Scientist: The target is a DUF1934 domain-containing protein from Cetobacterium, with this sequence: MAKIIINSTDSFGENISQKMIAKKVIENDVTIFTYDNKYGKGEIRISPYSTEILKFGEIQSKLLIKPEVKTNFIYKTSYFNKNFTVLCKKYVYSENKLTIAYVIYDNNIEINQLEIEIIEVQ

The starting design is a 64-residue minibinder: MELPPGVRVEIEKDAEGLYLQVYVWDPDEGEYLPVNVIFLPSDRLPEEEILAYIKEAVDAYRAR

What does the site look like?

Colleague: It is mostly strands, with nonpolar target residues such as Ile59, Phe73 and Phe84 among charged ones such as Asp10, Lys55 and Asp106. The binder lays its third strand across the site, reaches in with two loops, and rests its helix against a target loop carrying Tyr79 and Phe80. All structures and outcomes here are model predictions, so experiments might show something different.

Scientist: Taking the start as the working design, what does Ala15→Glu/Glu16→Ser do?

Colleague: That mutant is predicted to bind far worse, and cannot be placed reliably. Binder Ala15 originally fits against target Ile6, Ile16 and Gln18, while binder Glu16 pairs with target Lys55 and hydrogen-bonds to target Tyr35. Crowding a charge into the first spot or removing one from the second could each be responsible.

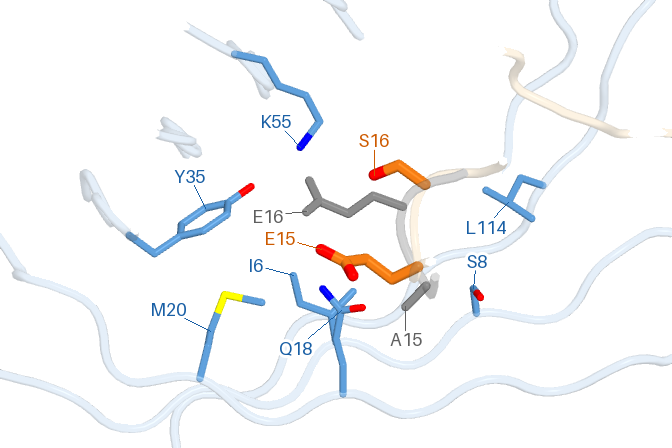
Ala15→Glu/Glu16→Ser laid onto the earlier pose, with old side chains gray, new ones orange, and target residues including Ile6, Tyr35 and Lys55 blue. In every panel, a dashed line is a polar contact in that particular model; the text goes by what most predictions agree on, which may be fewer bonds.

Scientist: What about Lys13→Phe/Glu16→Asn?

Colleague: The modelled interface deteriorates sharply, leaving no trustworthy pose. Binder Lys13 forms salt bridges with target Asp10 and Glu14, so this mutant neutralizes two side chains that both have oppositely charged partners.

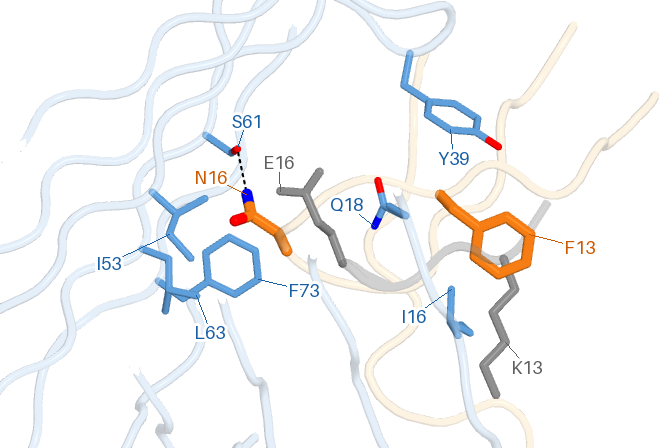
Lys13→Phe/Glu16→Asn, with target Ile16, Gln18, Tyr39 and Phe73.

Scientist: And Ile38→Glu/Arg44→Gln/Glu56→Asp?

Colleague: This is expected to reduce affinity greatly, and its position on the target is uncertain. The mutations remove the charge pairing with target Glu110, shorten the side chain touching target Phe80, and add an acid near target Tyr75. Any of these might contribute.

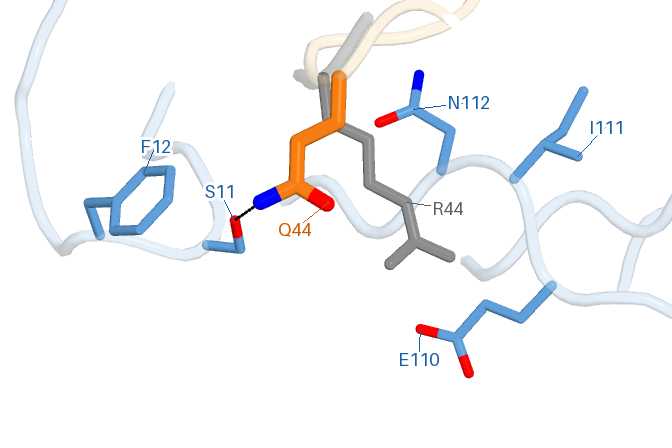
Arg44→Gln, with target Phe12, Glu110 and Asn112.

Scientist: How does Asn36→Val/Glu49→Arg fare?

Colleague: It is predicted to bind better and becomes the working design. In the helix, binder Glu49 sits near the like charge of target Asp106, and arginine turns that likely repulsion into a salt bridge. Binder Val36, a residue suited to strands, settles against target Thr77, which the asparagine only grazes. Both changes plausibly help.

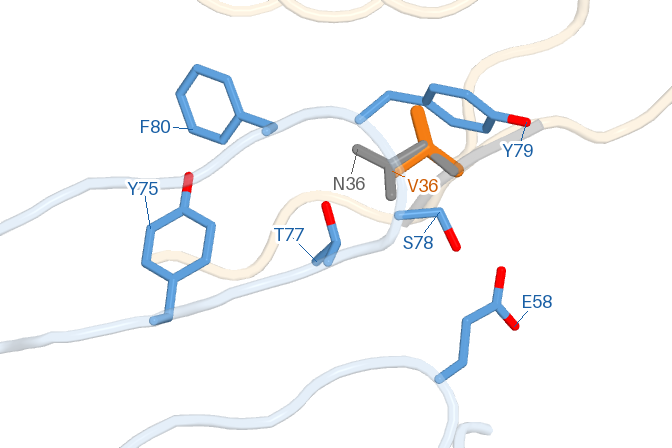
Asn36→Val, with target Tyr75, Thr77 and Phe80.

Scientist: From there, what happens with Pro46→Val/Ala57→Leu?

Colleague: The pair is predicted to be severely damaging, with no dependable pose. Binder Ala57 lies against target Tyr79, where leucine may be awkward to fit. Binder Pro46 hardly reaches target Ile111, but its ring may shape the loop.

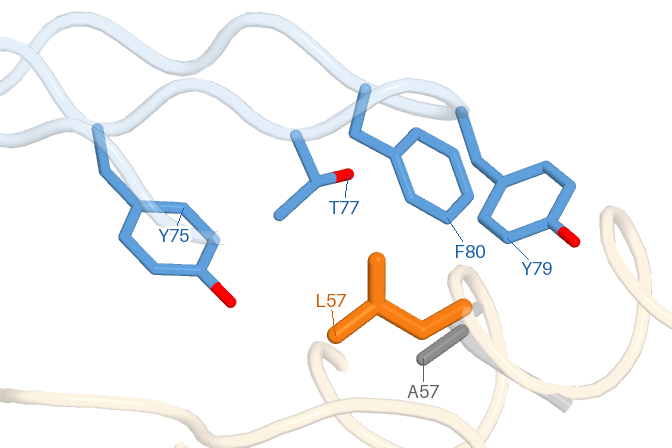
Ala57→Leu, with target Tyr75, Thr77, Tyr79 and Phe80.

Scientist: What of Phe39→Tyr/Leu40→Lys in the third strand?

Colleague: Predicted binding is much worse, and no clear placement emerges. Binder Phe39 nestles among target Lys55, Ile59 and Phe73, where an added hydroxyl could be costly to bury. Binder Leu40 has no consistent target partner, though a charge there might disturb the strand.

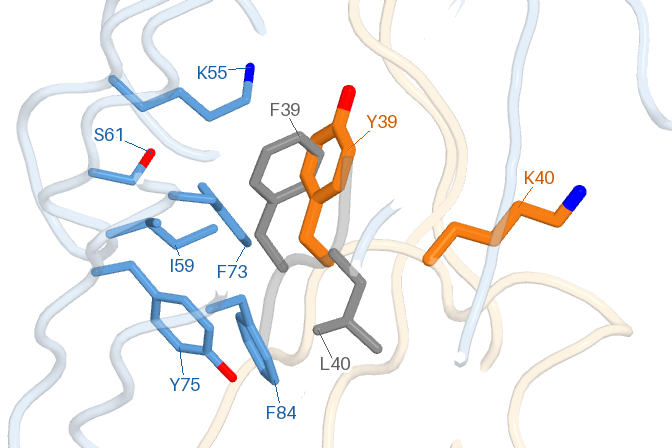
Phe39→Tyr/Leu40→Lys laid onto the earlier pose, with target Lys55, Ile59, Phe73 and Phe84.

Scientist: And Glu16→Lys/Pro46→Leu/Tyr53→Phe?

Colleague: The modelled interface deteriorates badly. Without a reliable pose, only the old contacts offer clues: lysine would face the positive target Lys55, and phenylalanine lacks the hydroxyl that binder Tyr53 offers target Asp106. A binder loop also loses a proline.

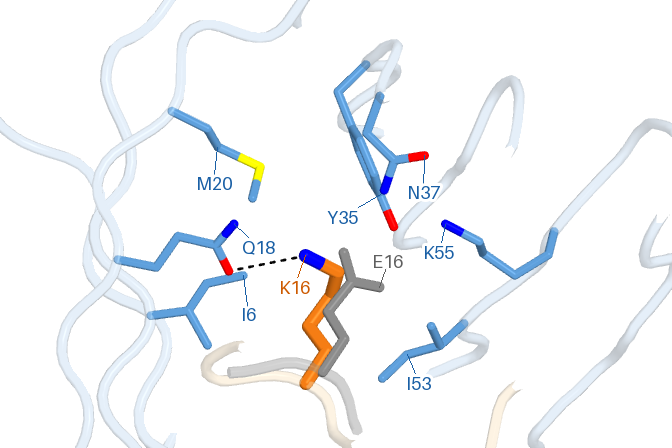
Glu16→Lys, with target Ile6, Tyr35 and Lys55.

Scientist: What does Ala15→Ile/Val37→Ile do?

Colleague: It is expected to reduce affinity. Binder Ile37 keeps the valine's contacts with target Tyr39, Glu58 and Ile59. Binder Ile15 still touches target Ile6 but loses the backbone hydrogen bond to target Gln18, and neighboring binder Glu16 lets go of target Tyr35. The extra bulk may displace this loop.

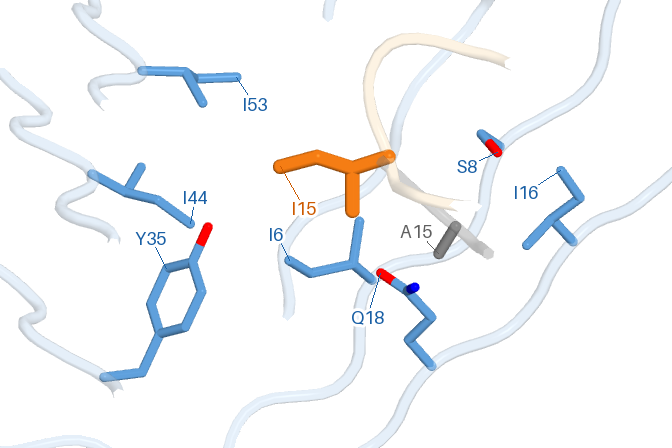
Ala15→Ile, with target Ile6, Gln18 and Tyr35.

Scientist: How about Arg49→Ile/Ala60→Trp in the helix?

Colleague: These are predicted to be tolerated, with no clear gain, so the working design stays. Isoleucine trades the salt bridge to target Asp106 for contact with target Ile111, and tryptophan covers target Ser78 as well as Tyr79. Gains and losses may cancel.

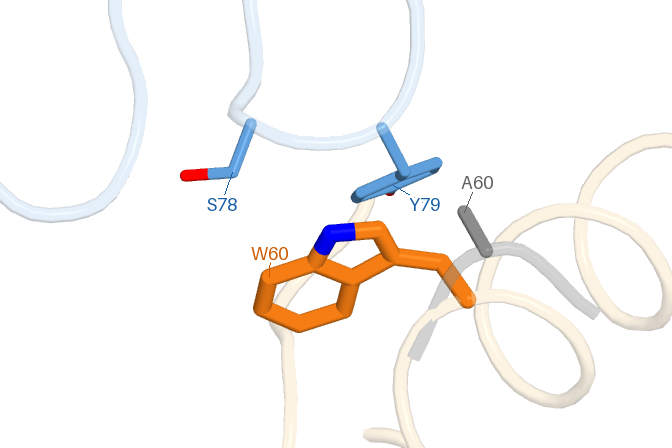
Ala60→Trp, with target Ser78 and Tyr79.

Scientist: And Pro41→Ile/Glu56→Trp/Ala57→Ile?

Colleague: That mutant is predicted to bind worse. Binder Pro41 rests on target Phe73 and Ile104, whereas its replacement finds no lasting contact. Tryptophan still meets target Phe80 but forfeits the salt bridge to target Lys82. Binder Ile57 adds contact with target Phe80, apparently too little to compensate.

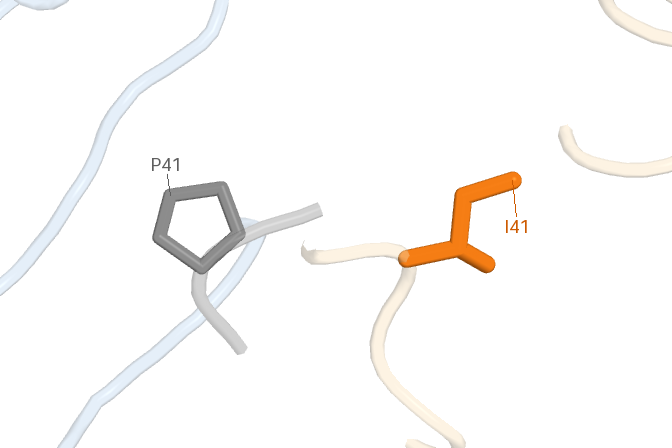
Pro41→Ile, with the old binder laid onto the new pose and no target residue near enough to draw.

Scientist: What happens with Val36→Glu/Phe39→Asp?

Colleague: Expected affinity falls steeply, and the binder has no convincing placement. Two nonpolar strand residues that touch the target become acids. Aspartate probably cannot replace an aromatic ring against target Ile59 and Phe73, even with target Lys55 nearby.

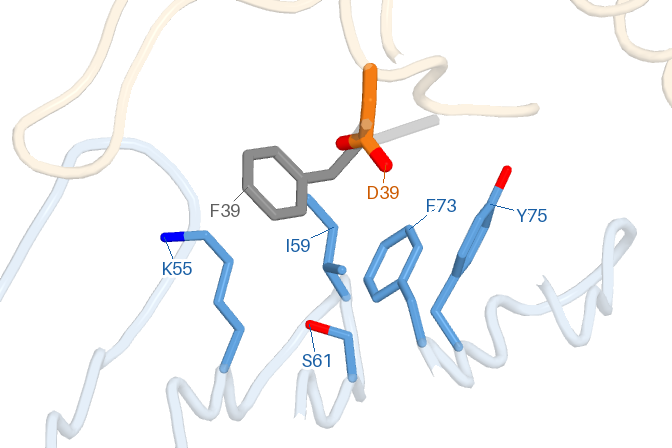
Phe39→Asp laid onto the earlier pose, with target Lys55, Ile59 and Phe73.

Scientist: What about Arg44→Tyr/Pro46→Phe?

Colleague: The modelled interface improves, and both mutations enter the working design. Their own contacts do not explain it: tyrosine gives up salt bridges to target Asp10 and Glu14 and only brushes target Asn112, while phenylalanine has no stable partner. The loop may resettle, since binder Leu45 now meets target Asn112 and binder Asp43 hydrogen-bonds to target Ser11.

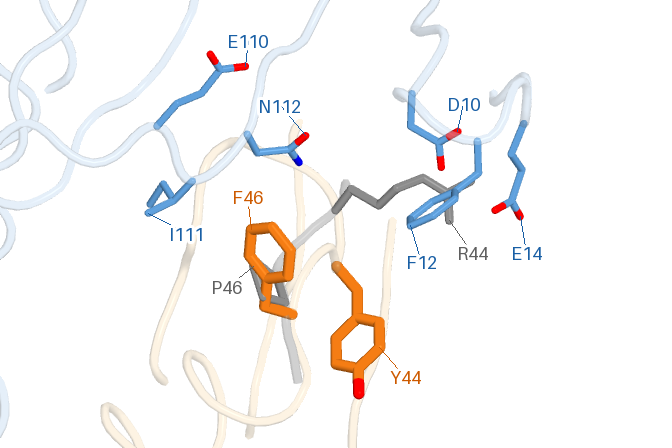
Arg44→Tyr/Pro46→Phe, with target Asp10, Phe12, Glu14 and Asn112.

Scientist: And Lys13→Arg/Asp43→Pro/Phe46→Lys on top of that?

Colleague: The combination is predicted to be advantageous and is carried forward. Binder Pro43 exchanges hydrogen bonds to target Ser11 and Asn112 for nonpolar contact with target Ile16 and Leu114, also removing an acid from beside target Asp10. Binder Lys46 reaches target Phe12, while binder Arg13 loses the lysine's salt bridge. Better loop packing may outweigh the lost polar bonds.

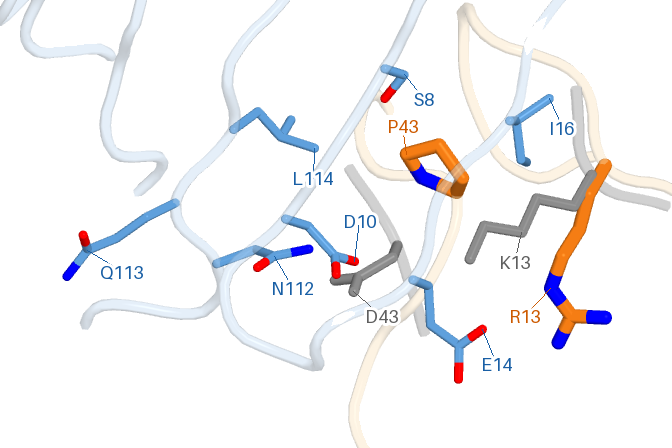
Lys13→Arg/Asp43→Pro, with target Asp10, Ile16, Asn112 and Leu114.

Scientist: How does Leu20→Ile/Tyr44→Thr compare?

Colleague: It is expected to enhance affinity, giving a new working design. Binder Tyr44 by now lies against target Phe12, Glu14 and Ile16. Threonine keeps the first of those contacts and a backbone bond to target Asn112, and adds a hydrogen bond to target Asp10. Binder position 20 has no regular target contact either way, but could act through the fold.

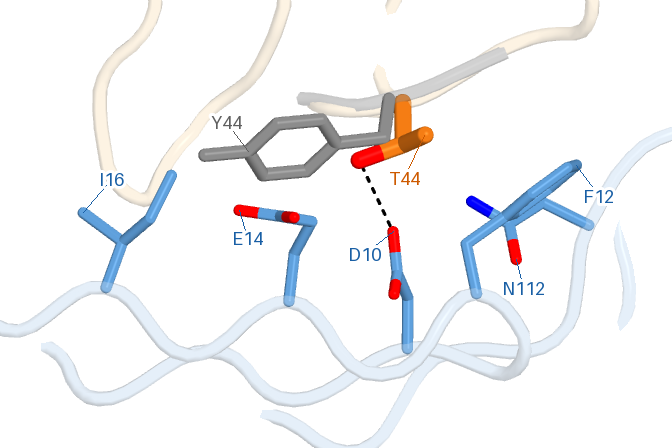
Tyr44→Thr, with target Asp10, Phe12 and Asn112.

Scientist: What does Glu12→Phe/Arg64→Leu do?

Colleague: The modelled interface deteriorates. Phenylalanine touches target Lys38 but cannot reproduce the glutamate's salt bridge with it. Since the binder's terminal residue meets target Tyr79 either way, the lost charge pair is the likelier cause.

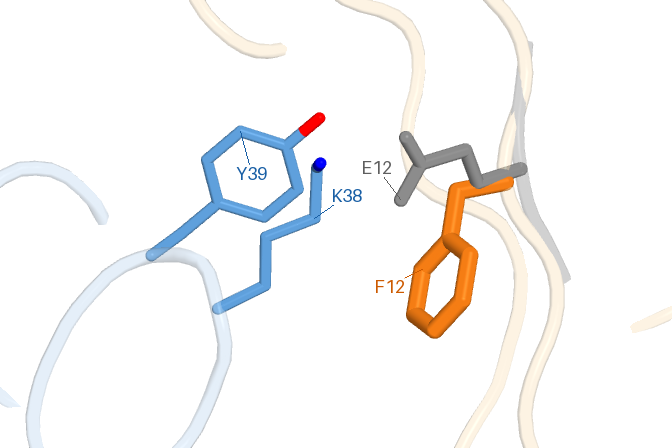
Glu12→Phe, with target Lys38 and Tyr39.

Scientist: And Glu16→Ala/Ser42→Leu?

Colleague: This mutant is predicted to bind far worse. Alanine scarcely reaches target Tyr35 and Lys55, losing both the hydrogen bond and the salt bridge. Leucine finds target Ile104 and Ile111 but sacrifices the serine's hydrogen bond to target Asn112. The new nonpolar contact seems a poor exchange.

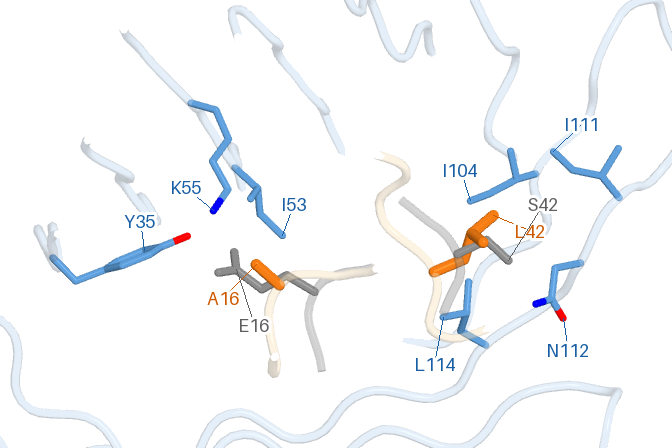
Glu16→Ala/Ser42→Leu, with target Tyr35, Lys55, Ile104 and Asn112.

Scientist: What of Val37→Leu/Thr44→Lys?

Colleague: Predicted binding is essentially unchanged, and neither mutation is kept. Leucine has the same partners as valine. Lysine drops the hydrogen bond to target Asp10 and touches target Glu14, while retaining contact with target Phe12 and the backbone bond to target Asn112. Both positions appear to allow some variety.

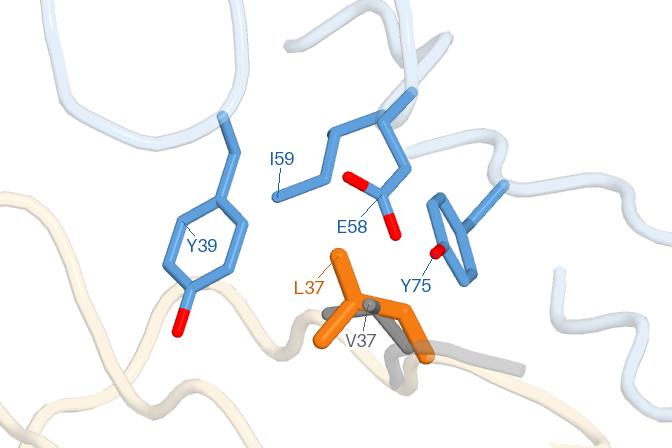
Val37→Leu, with target Tyr39, Glu58, Ile59 and Tyr75.

Scientist: How about Asp14→Glu/Tyr53→Phe?

Colleague: They are predicted to be highly damaging, conservative as they look. Binder Phe53 stays against target Lys82 and Phe84 but loses target Phe80 and the hydrogen bond to target Asp106. Binder Glu14 still meets target Gln18, yet nearby binder Glu16 loses packing against target Ile6, Tyr35 and Lys55. The missing hydroxyl or a shifted loop could be to blame.

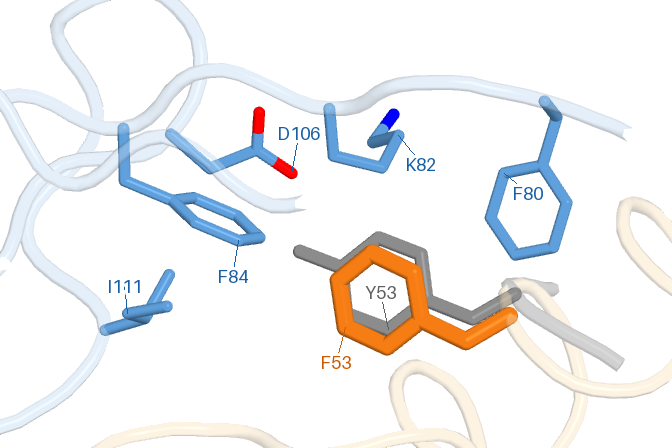
Tyr53→Phe, with target Phe80, Lys82, Phe84 and Asp106.

Scientist: And Ile38→Arg/Ala57→Leu?

Colleague: Affinity is expected to drop. Binder position 57 touches target Phe80 with either side chain, but arginine leaves that ring for target Tyr75, and binder Phe39 loses its own contact with that tyrosine. This suggests disturbed packing along the strand.

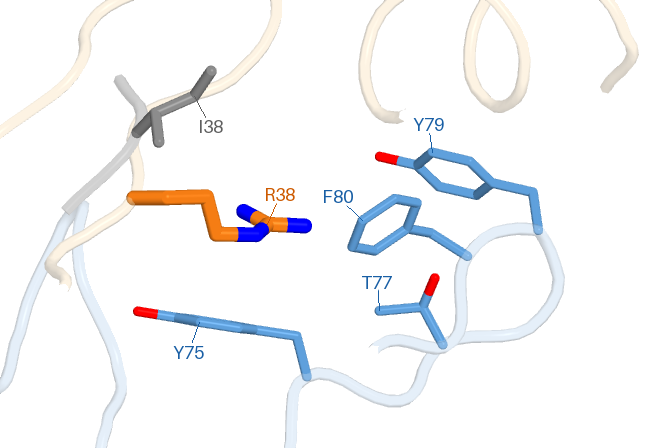
Ile38→Arg, with target Tyr75, Thr77, Tyr79 and Phe80.

Scientist: Which design comes out best overall?

Colleague: The working design carrying Lys13→Arg/Leu20→Ile/Asn36→Val/Asp43→Pro/Arg44→Thr/Pro46→Lys/Glu49→Arg. It is predicted to bind far better than the start, with a confidently modelled interface. Its sequence is: MELPPGVRVEIERDAEGLYIQVYVWDPDEGEYLPVVVIFLPSPTLKEERILAYIKEAVDAYRAR

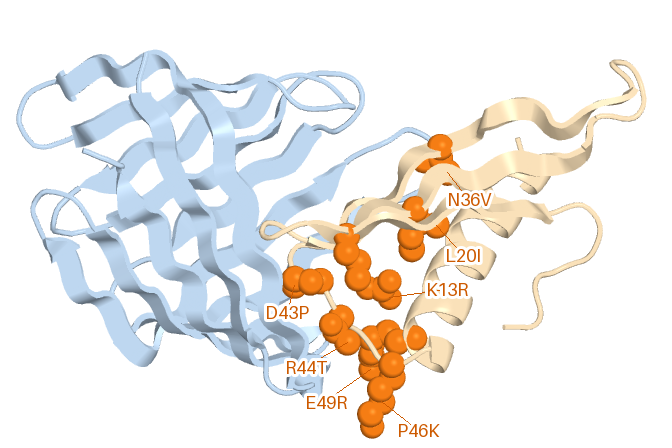
The whole final complex, with the target pale blue, the binder pale orange, and side chains that differ from the start as orange spheres.

Scientist: So what does this target want from a binder?

Colleague: The mutations come in groups, so individual roles are inferences. The predictions favor a nonpolar stretch at binder positions 36 to 41, with Phe39 against target Ile59 and Phe73, Ile38 against target Phe80, and Pro41 against target Phe73 and Phe84. Either valine or leucine serves at binder position 37.

Around that, they favor matched polar partners: binder Glu16 with target Lys55 and Tyr35, binder Glu12 with target Lys38, and binder Tyr53 and Arg49 with target Asp106, although isoleucine at 49 is tolerated alongside tryptophan at 60. In the binder loop after the strand, they favor Ser42 bonding to target Asn112 and Pro43 against target Ile16 and Leu114, with more freedom at binder position 44.

They disfavor mutants that put charges into the third strand, enlarge binder Ala15 or Ala57, replace binder Glu16, or strip the hydroxyl from binder Tyr53.